# Side-chain swaps in a minibinder against a Rhodobacterales HIT domain-containing protein

The starting design was a 66-residue minibinder that sat against a HIT domain-containing protein from Rhodobacterales mainly through its second helix, with further contacts from its first strand, first helix and N-terminal loop.

Target sequence: MEEPSQDRAHIYLVVSRNYLITCDICDTISDFDPVAEISVQEGHEHALVTIMPLRRIAVAFVEAGSEQVTKLKIDQAVQGRGGRLVLMGNAAEDELDGHSPRLRWPVLARPVSTRMILKQLALPQHSIRSKRCFAGLR

Starting binder sequence: SPPPIEFKKIELKKDKDGRKYLRLFFNNGDIVDVYNLEEFKEALKELGREDEYEFMKDLVEIILFN

The predicted pose of the binder on its target:
Amino acid sequence: MEEPSQDRAHIYLVVSRNYLITCDICDTISDFDPVAEISVQEGHEHALVTIMPLRRIAVAFVEAGSEQVTKLKIDQAVQGRGGRLVLMGNAAEDELDGHSPRLRWPVLARPVSTRMILKQLALPQHSIRSKRCFAGLR
Amino acid sequence: SPPPIEFKKIELKKDKDGRKYLRLFFNNGDIVDVYNLEEFKEALKELGREDEYEFMKDLVEIILFN
Repeated sequence: MEEPSQDRAHIYLVVSRNYLITCDICDTISDFDPVAEISVQEGHEHALVTIMPLRRIAVAFVEAGSEQVTKLKIDQAVQGRGGRLVLMGNAAEDELDGHSPRLRWPVLARPVSTRMILKQLALPQHSIRSKRCFAGLR
Repeated sequence: SPPPIEFKKIELKKDKDGRKYLRLFFNNGDIVDVYNLEEFKEALKELGREDEYEFMKDLVEIILFN
């Protein structure tokens, strides 16, 4: 029997070409959630392909700026699966530093620490209206 | 009765003519290649998940036609 849809999500996504930060995030996730399933992708199109069949996402750490995540609908794809989106990389950091009104997601700004990653992982998972769109909207 | 068919994974592929398609892997071992939204919608119908099409179609368009 599959787990009830109300259980916590255990699928995580990391999208980055930065090997060291990816390893730090993956290690931190594994320590935080021993049953985590972690998907690591370097490209945003492959990340979308990975997301498509998923029902639930816990957290997605994505190297992108706000314009790119909205253009590619990564924000909608993650939120629709109950996931939290966390941005990183130069574009996201520039938006954070510039107080961009388009920046609607937290940013892991370098230097990234384990505590910063844990803070994002420990936040409550979103209550999602659209997870019911995939399974329960009548 | 058998368990519901679920996605195992999806891959983005190109054929010999350079056309992009999605390869859908199902948990029963079936593999379906889809080149467009209509074929993708039919695959969702097979899963009993046609109601999810509206949320997925934008992603399929971005992936296949970008």

The target's Met52 lay at the centre of the interface, surrounded by binder residues Ile10, Phe40, Met56, Leu59 and Val60. Along binder helix 2, Phe55 lay against target Cys133 and Phe134, Ile62 against target Leu72 and Lys73, and Ile63 against target Leu48 and Val49. In the binder's loop, Phe7 rested on target Pro53 and Glu6 formed a salt bridge with target Arg55.

All structures and effects were computed rather than measured, each effect resting on how a predicted interface was rated. Each step was made on, and compared with, the best design up to that point, called the reference.

Step 1. Lys20→Arg/Ile63→Trp on the binder: predicted binding sharply down against the reference. Ile63 had been seated on target Leu48 and Val49, while Lys20, in strand 2, had grazed target Glu45. The variant could not be placed reliably on the target. The bulky indole may not have fitted where isoleucine had, although the two swaps were not separated.

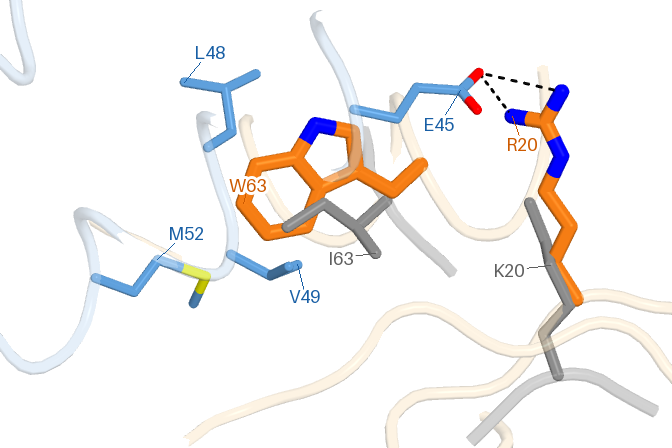
Lys20→Arg/Ile63→Trp near target Glu45, Leu48, Val49 and Met52, with old side chains gray, new ones orange and target residues blue. The close-ups each come from a single predicted structure, whose polar contacts are dashed; the discussion ignores those that don't recur across predictions.

Step 2. Following Leu47→Tyr, predicted binding to the target was enhanced, and the variant became the reference. Neither leucine nor tyrosine at this helix 1 position made a lasting contact with the target, so direct contacts did not explain the gain. An effect on the binder's own packing was one possibility.

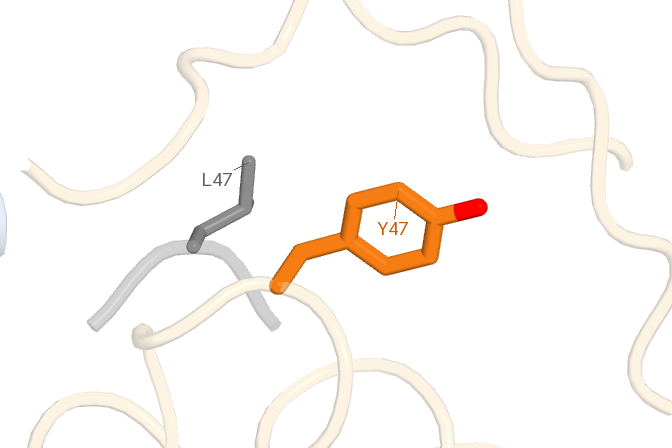
Leu47→Tyr, with no target residue near enough to be drawn.

Step 3. With Pro4→Glu in the binder, the complex was predicted to be about as stable as before, and the swap was not kept. Proline had made no persistent contact from the N-terminal loop, whereas glutamate formed a salt bridge with target Arg55. Charge pairs on exposed loops compete with water and often add little, which may have applied here.

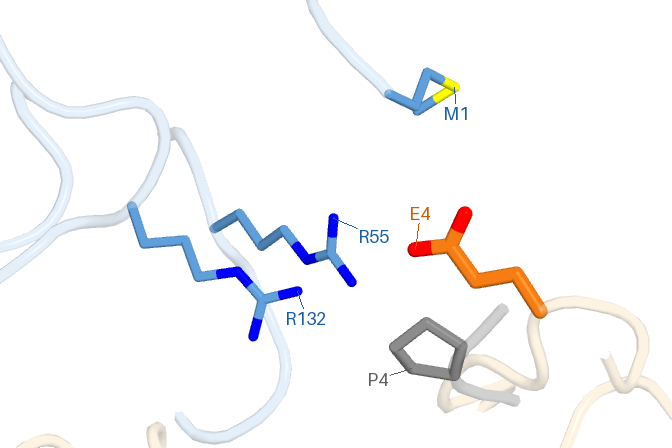
Pro4→Glu, with the old binder laid onto the new pose, near target Met1, Arg55 and Arg132.

Step 4. Against the target, the Met56→Val variant was predicted to perform worse than the reference. Methionine had reached from helix 2 to target Met52. Valine lay against target Phe134 instead, and binder Phe55 lost a contact with target Arg81. The shorter, β-branched side chain probably could not reach the central hydrophobic patch, and valine is also less suited to a helix.

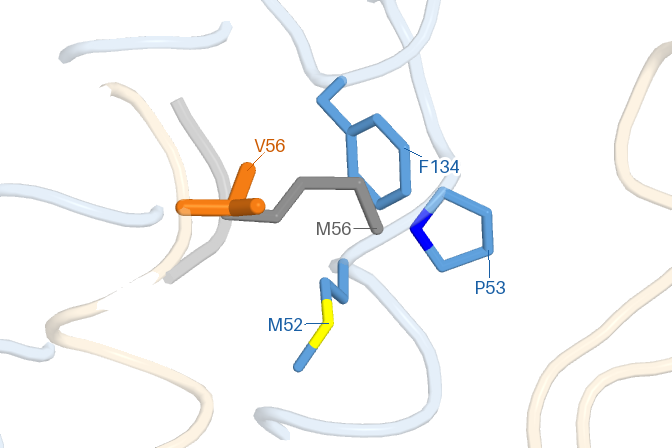
Met56→Val beside target Met52, Pro53 and Phe134.

Step 5. Ile10→Tyr on the binder: computed binding down relative to the reference. From strand 1, isoleucine had covered target Val49, Met52 and Pro53. Tyrosine kept Val49 and Pro53 but lost Met52, and the salt bridge from binder Glu6 to target Arg55 disappeared. The long, flat ring seemed a poorer match for this surface than a compact aliphatic group.

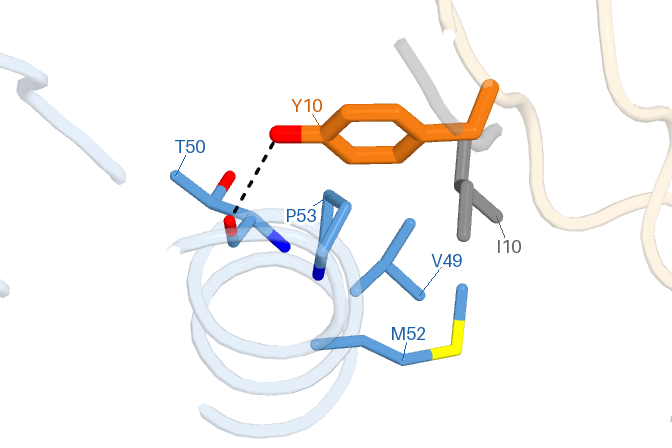
Ile10→Tyr beside target Val49, Thr50, Met52 and Pro53.

Step 6. Following Lys20→Tyr, modelled binding was reduced. In the reference, this lysine formed a salt bridge with target Glu45, whereas the uncharged tyrosine found no regular partner. The bridge between binder Asp58 and target Lys73 was also lost. This suggested that a positive charge opposite the target's Glu45 was useful.

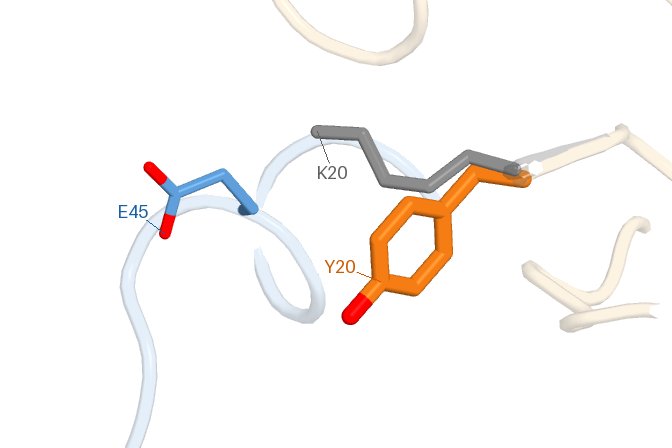
Lys20→Tyr near target Glu45.

Step 7. Once the binder acquired Arg49→Phe/Asp58→Arg, the complex was predicted to be less stable. Both swaps lay in helix 2. Arg49 had held no consistent contact in the reference, and phenylalanine only brushed target Cys133. Arg58 still lay against target Lys73 but replaced a salt bridge with a pairing of like charges, a plausible cause that was not tested alone. Elsewhere, binder Leu12 gained target Val49, binder Leu22 shifted from target Met52 to Val49, and binder Glu6 lost target Arg55.

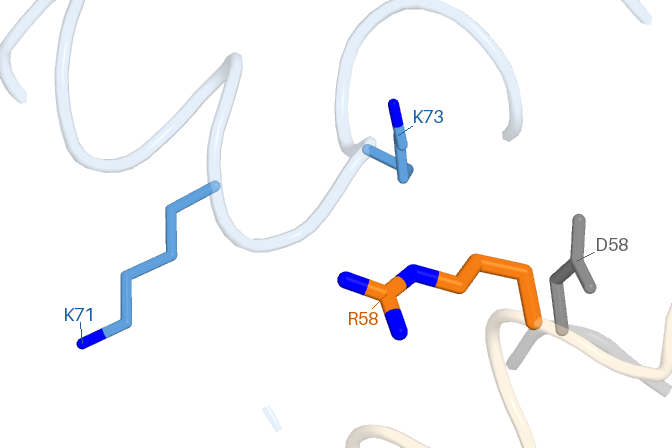
Asp58→Arg near target Lys71 and Lys73.

Step 8. The Glu52→His variant performed on par with the reference in the prediction and was not carried forward. The binder's glutamate, in helix 2, had rested on target Phe134, while histidine only skimmed target Arg55 and Leu137. Binder Glu6 and Asp58 lost their salt bridges, but binder Leu22 and Met56 gained contacts with target Val49 and Pro53, respectively. These changes may have offset one another.

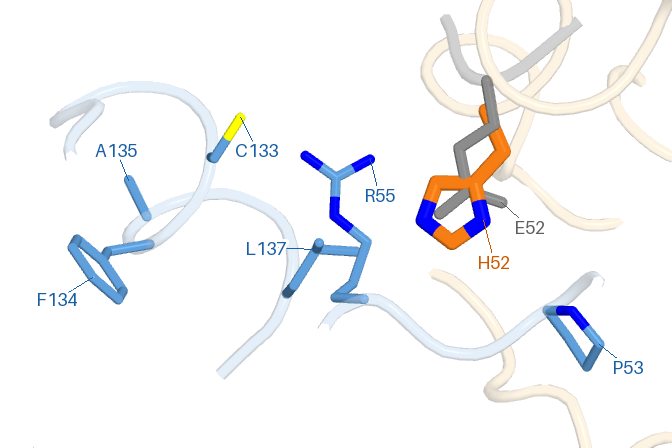
Glu52→His near target Arg55, Cys133, Phe134 and Leu137.

Step 9. Phe7→Leu on the binder: predicted binding flat, leaving the reference in place. The loop phenylalanine had lain against target Pro53, which leucine scarcely reached. Binder Glu6 also lost target Arg55, and binder Leu22 lost target Met52. Aromatic rings often pair well with proline, but this one appeared to contribute little beyond what leucine could.

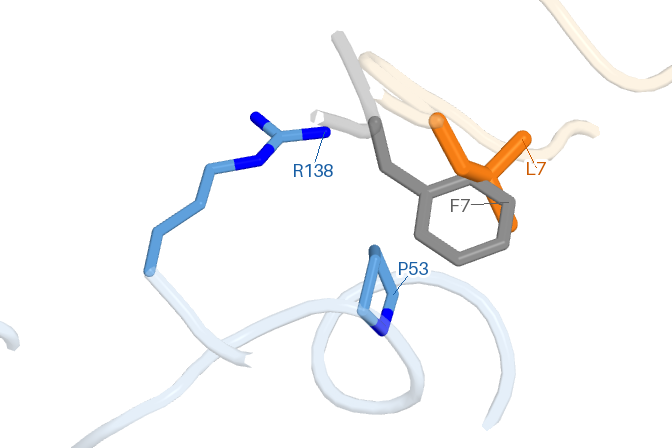
Phe7→Leu near target Pro53 and Arg138.

Step 10. Following Leu22→Thr, predicted binding was greatly reduced. Leucine had extended from strand 2 to target Met52, whereas the smaller, more polar threonine made no sustained contact. Other variants had lost that contact at less cost, so it could hardly account for the whole drop. Leu22 may also have supported the binder's hydrophobic core beneath the interface.

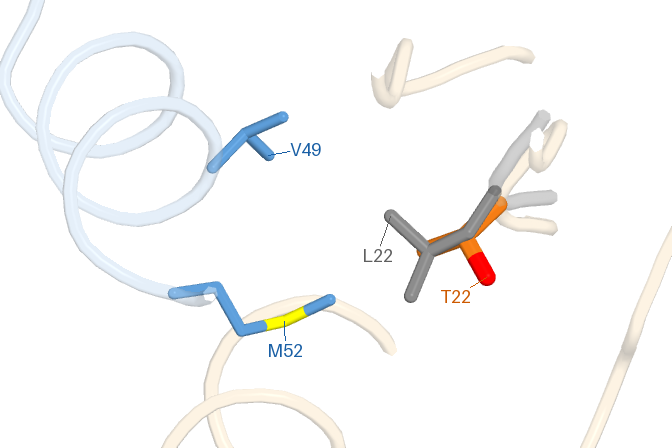
Leu22→Thr near target Val49 and Met52.

Step 11. With Phe65→Asp in the binder, the modelled complex was more stable, and this design, which retained Tyr47, became the reference. Neither side chain engaged the target from this position at the end of helix 2. However, binder Leu12 gained contacts with target His46 and Val49, and binder Leu22 with target Val49. The benefit was therefore probably indirect, perhaps through a closer seating of the strands.

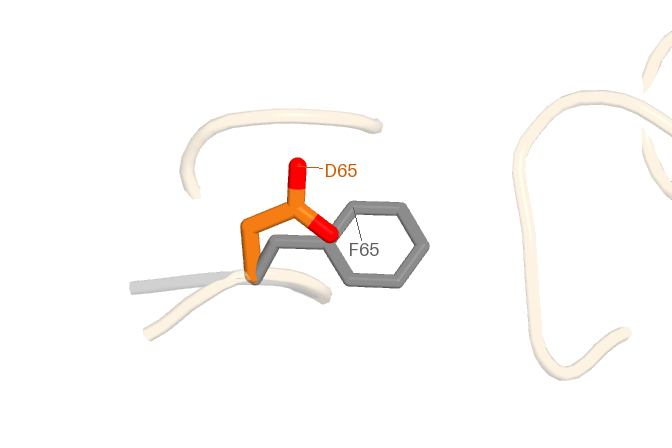
Phe65→Asp, with no target residue within drawing range.

Step 12. Against the target, the Asp51→Arg/Ile63→Lys variant was predicted to perform far worse than the reference. In helix 2, Asp51 had been only just in touch with target Ala135, while Ile63 had nestled against target Glu45, Leu48 and Val49. No dependable bound arrangement emerged for the variant. Placing a charge on a largely hydrophobic patch was the likelier cause. As in step 1, though, a second swap accompanied the change at position 63.

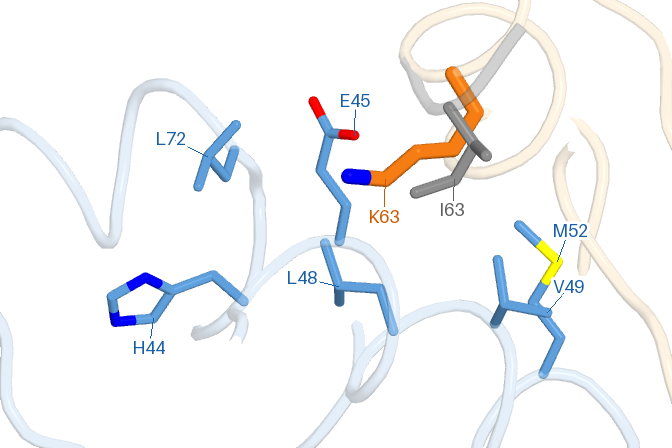
Ile63→Lys among target Glu45, Leu48, Val49, Met52 and Leu72.

Step 13. Phe55→Val on the binder: modelled binding down against the reference. The ring had stretched from helix 2 across target Gly80, Arg81 and Phe134, and valine held none of these. Binder Met56 gained target Pro53, but binder Leu12 lost target Val49 and binder Ile63 lost target Glu45. Glycine leaves the backbone of a helix open to a flat ring, and valine was probably too short to use that surface.

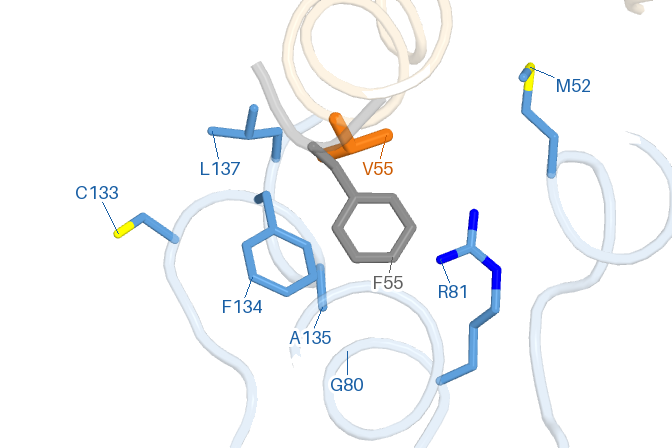
Phe55→Val near target Gly80, Arg81, Cys133 and Phe134.

Step 14. Following Glu11→Gly, computed binding was essentially unaltered, and the reference stood. Both residues made only glancing contact with target Val49 from strand 1, and binder Phe55 picked up a contact with target Arg55. The glutamate side chain appeared to matter little to the interface.

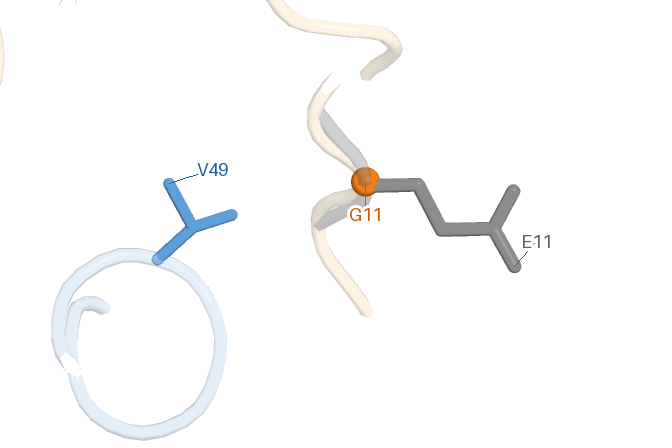
Glu11→Gly near target Val49.

Step 15. When the binder acquired Phe55→Leu, the complex was expected to be less stable. Of the ring's contacts with target Gly80, Arg81 and Phe134, leucine retained only a light touch on Arg81, and binder Ile63 again lost target Glu45. Together with step 13, this suggested that hydrophobicity alone was insufficient here and that the reach or flat face of the ring mattered.

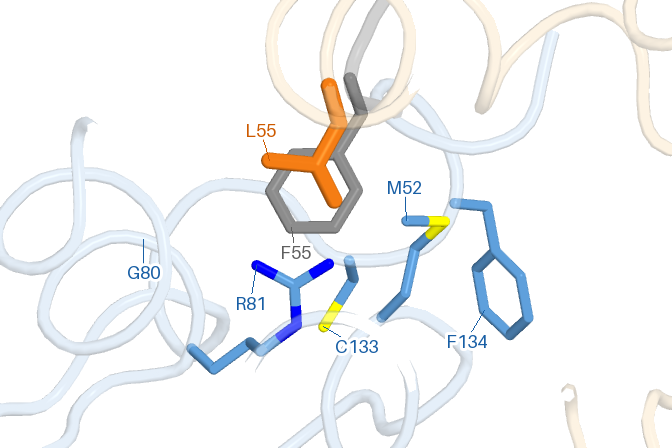
Phe55→Leu near target Met52, Gly80, Arg81 and Phe134.

Step 16. The Ile10→Tyr variant, now made on the design carrying Asp65, performed far worse than the reference in the prediction. This time tyrosine kept target Met52 and Pro53 but lost Val49. Binder Phe7 came off target Pro53 and binder Ile63 off target Glu45, although binder Glu52 gained a salt bridge with target Arg55. In neither background did tyrosine cover the whole patch that isoleucine had, which pointed to a mismatch of shape.

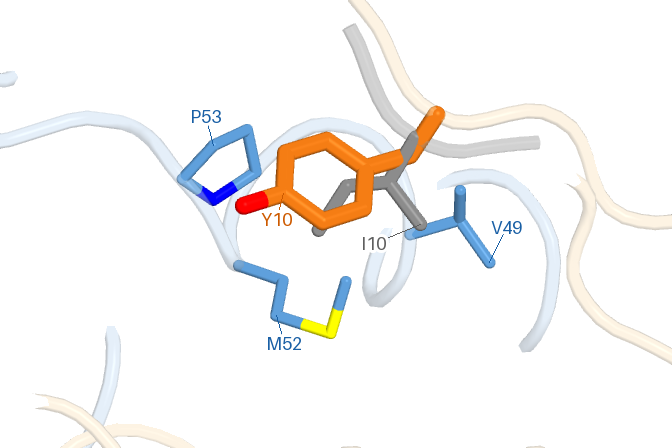
Ile10→Tyr beside target Val49, Met52 and Pro53.

Step 17. Ile10→Val on the binder: predicted binding down compared with the reference. Valine, one carbon smaller, held target Val49 and Pro53 but no longer reached Met52. Binder Leu12 lost target His46 and Val49, and binder Leu59 lost target Leu48. New contacts from binder Phe40 to target Met52 and from binder Glu52 to target Arg55 did not make up the difference. With both a larger and a smaller residue disfavored, the site seemed closely fitted to isoleucine.

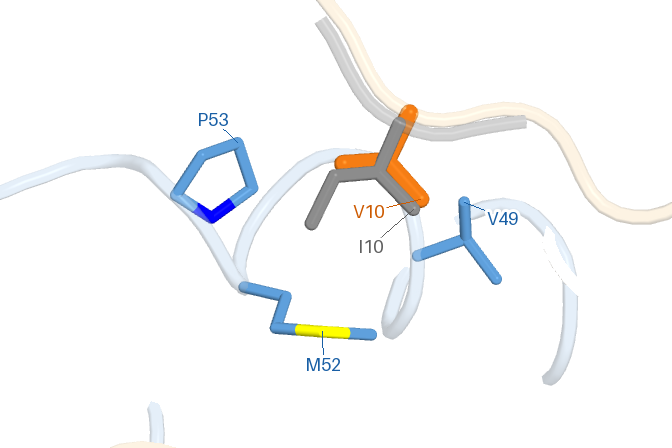
Ile10→Val beside target Val49, Met52 and Pro53.

Step 18. Following Phe25→Val/Leu59→Phe, predicted binding was enhanced, and both swaps entered the reference. Position 25, in strand 2, had no regular target contact before or after. In helix 2, Leu59 had touched target Leu48 and Ala77, and phenylalanine kept these while adding target Met52, Lys73 and Gln76. Binder Phe40 gained target Met52, binder Phe55 gained target Ala77, and binder Glu52 formed a salt bridge with target Arg81. Meanwhile, binder Leu12 and Leu22 lost target Val49, and binder Val60 lost target Met52. The larger ring plausibly filled the space between the target's helices more fully, but its share could not be separated from that of Val25.

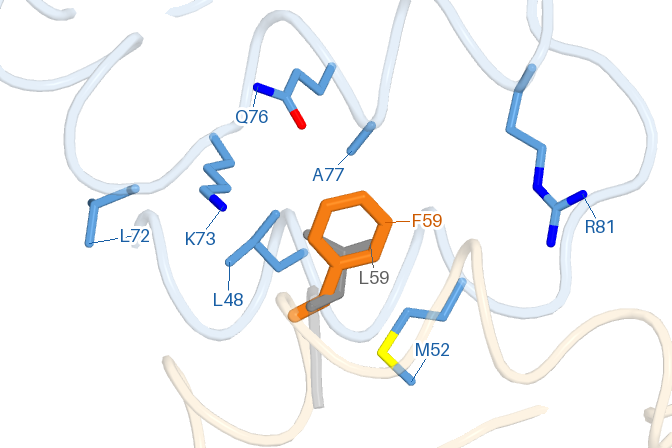
Leu59→Phe among target Leu48, Met52, Lys73, Gln76 and Ala77.

Step 19. With Ile5→Val in the binder, the computed complex was about as stable as before, and the swap was not adopted. Neither loop residue held on to the target. Binder Glu6 regained its salt bridge with target Arg55, but binder Arg49 brought a like charge near that same residue, and binder Leu12 lost target His46. These shifts apparently had little net effect.

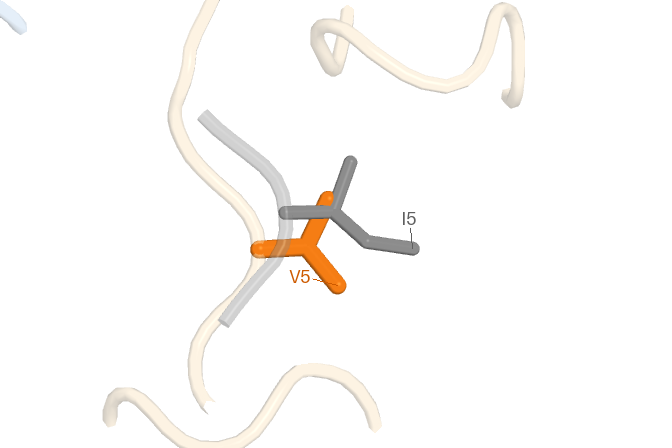
Ile5→Val, with no target residue close enough to appear.

The best design was the one from step 18. It carried Phe25→Val/Leu47→Tyr/Leu59→Phe/Phe65→Asp, had a confidently modelled interface, and was predicted to bind far better than the starting design.

Final binder sequence: SPPPIEFKKIELKKDKDGRKYLRLVFNNGDIVDVYNLEEFKEALKEYGREDEYEFMKDFVEIILDN

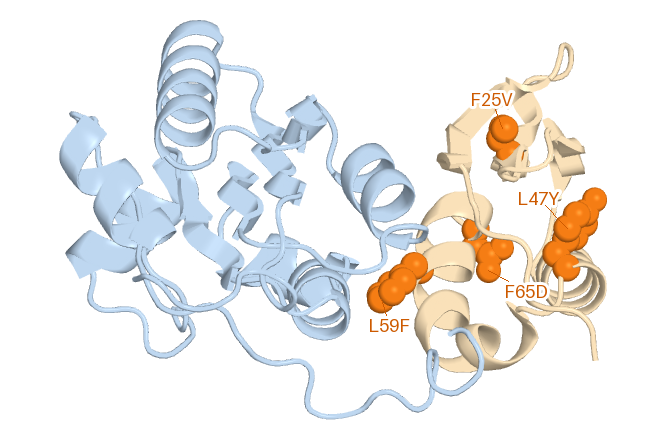
The whole final complex, with the target pale blue, the binder pale orange and the side chains that differ from the start as orange spheres.

The predictions favored a binder that covered the target's Leu48, Val49, Met52 and Pro53, and the neighbouring helix from Leu72 to Arg81, with closely fitted hydrophobic side chains. On the binder, that meant isoleucine at 10, the long methionine at 56 and an aromatic ring at 55, over target Gly80 and Arg81. Leucine was strongly preferred to threonine at 22, possibly for structural support. Phenylalanine at 59 and isoleucine at 63 were also favored, though only on the evidence of paired swaps. Binder Leu12, Phe40 and Ile62 added to the final interface but were never varied.

Around this patch, the predictions favored complementary charges, with binder Lys20 facing target Glu45 and, less certainly, binder Asp58 facing target Lys73. They also favored Tyr47 and Asp65 on the binder, although neither made a lasting target contact, while the swaps tried at binder positions 4, 5, 7, 11 and 52 made little difference. The binder changes to avoid, by these predictions, were smaller side chains at 10, 22, 55 and 56, tyrosine at 10 or 20, and probably a positive charge at 58 or a bulky or charged residue at 63.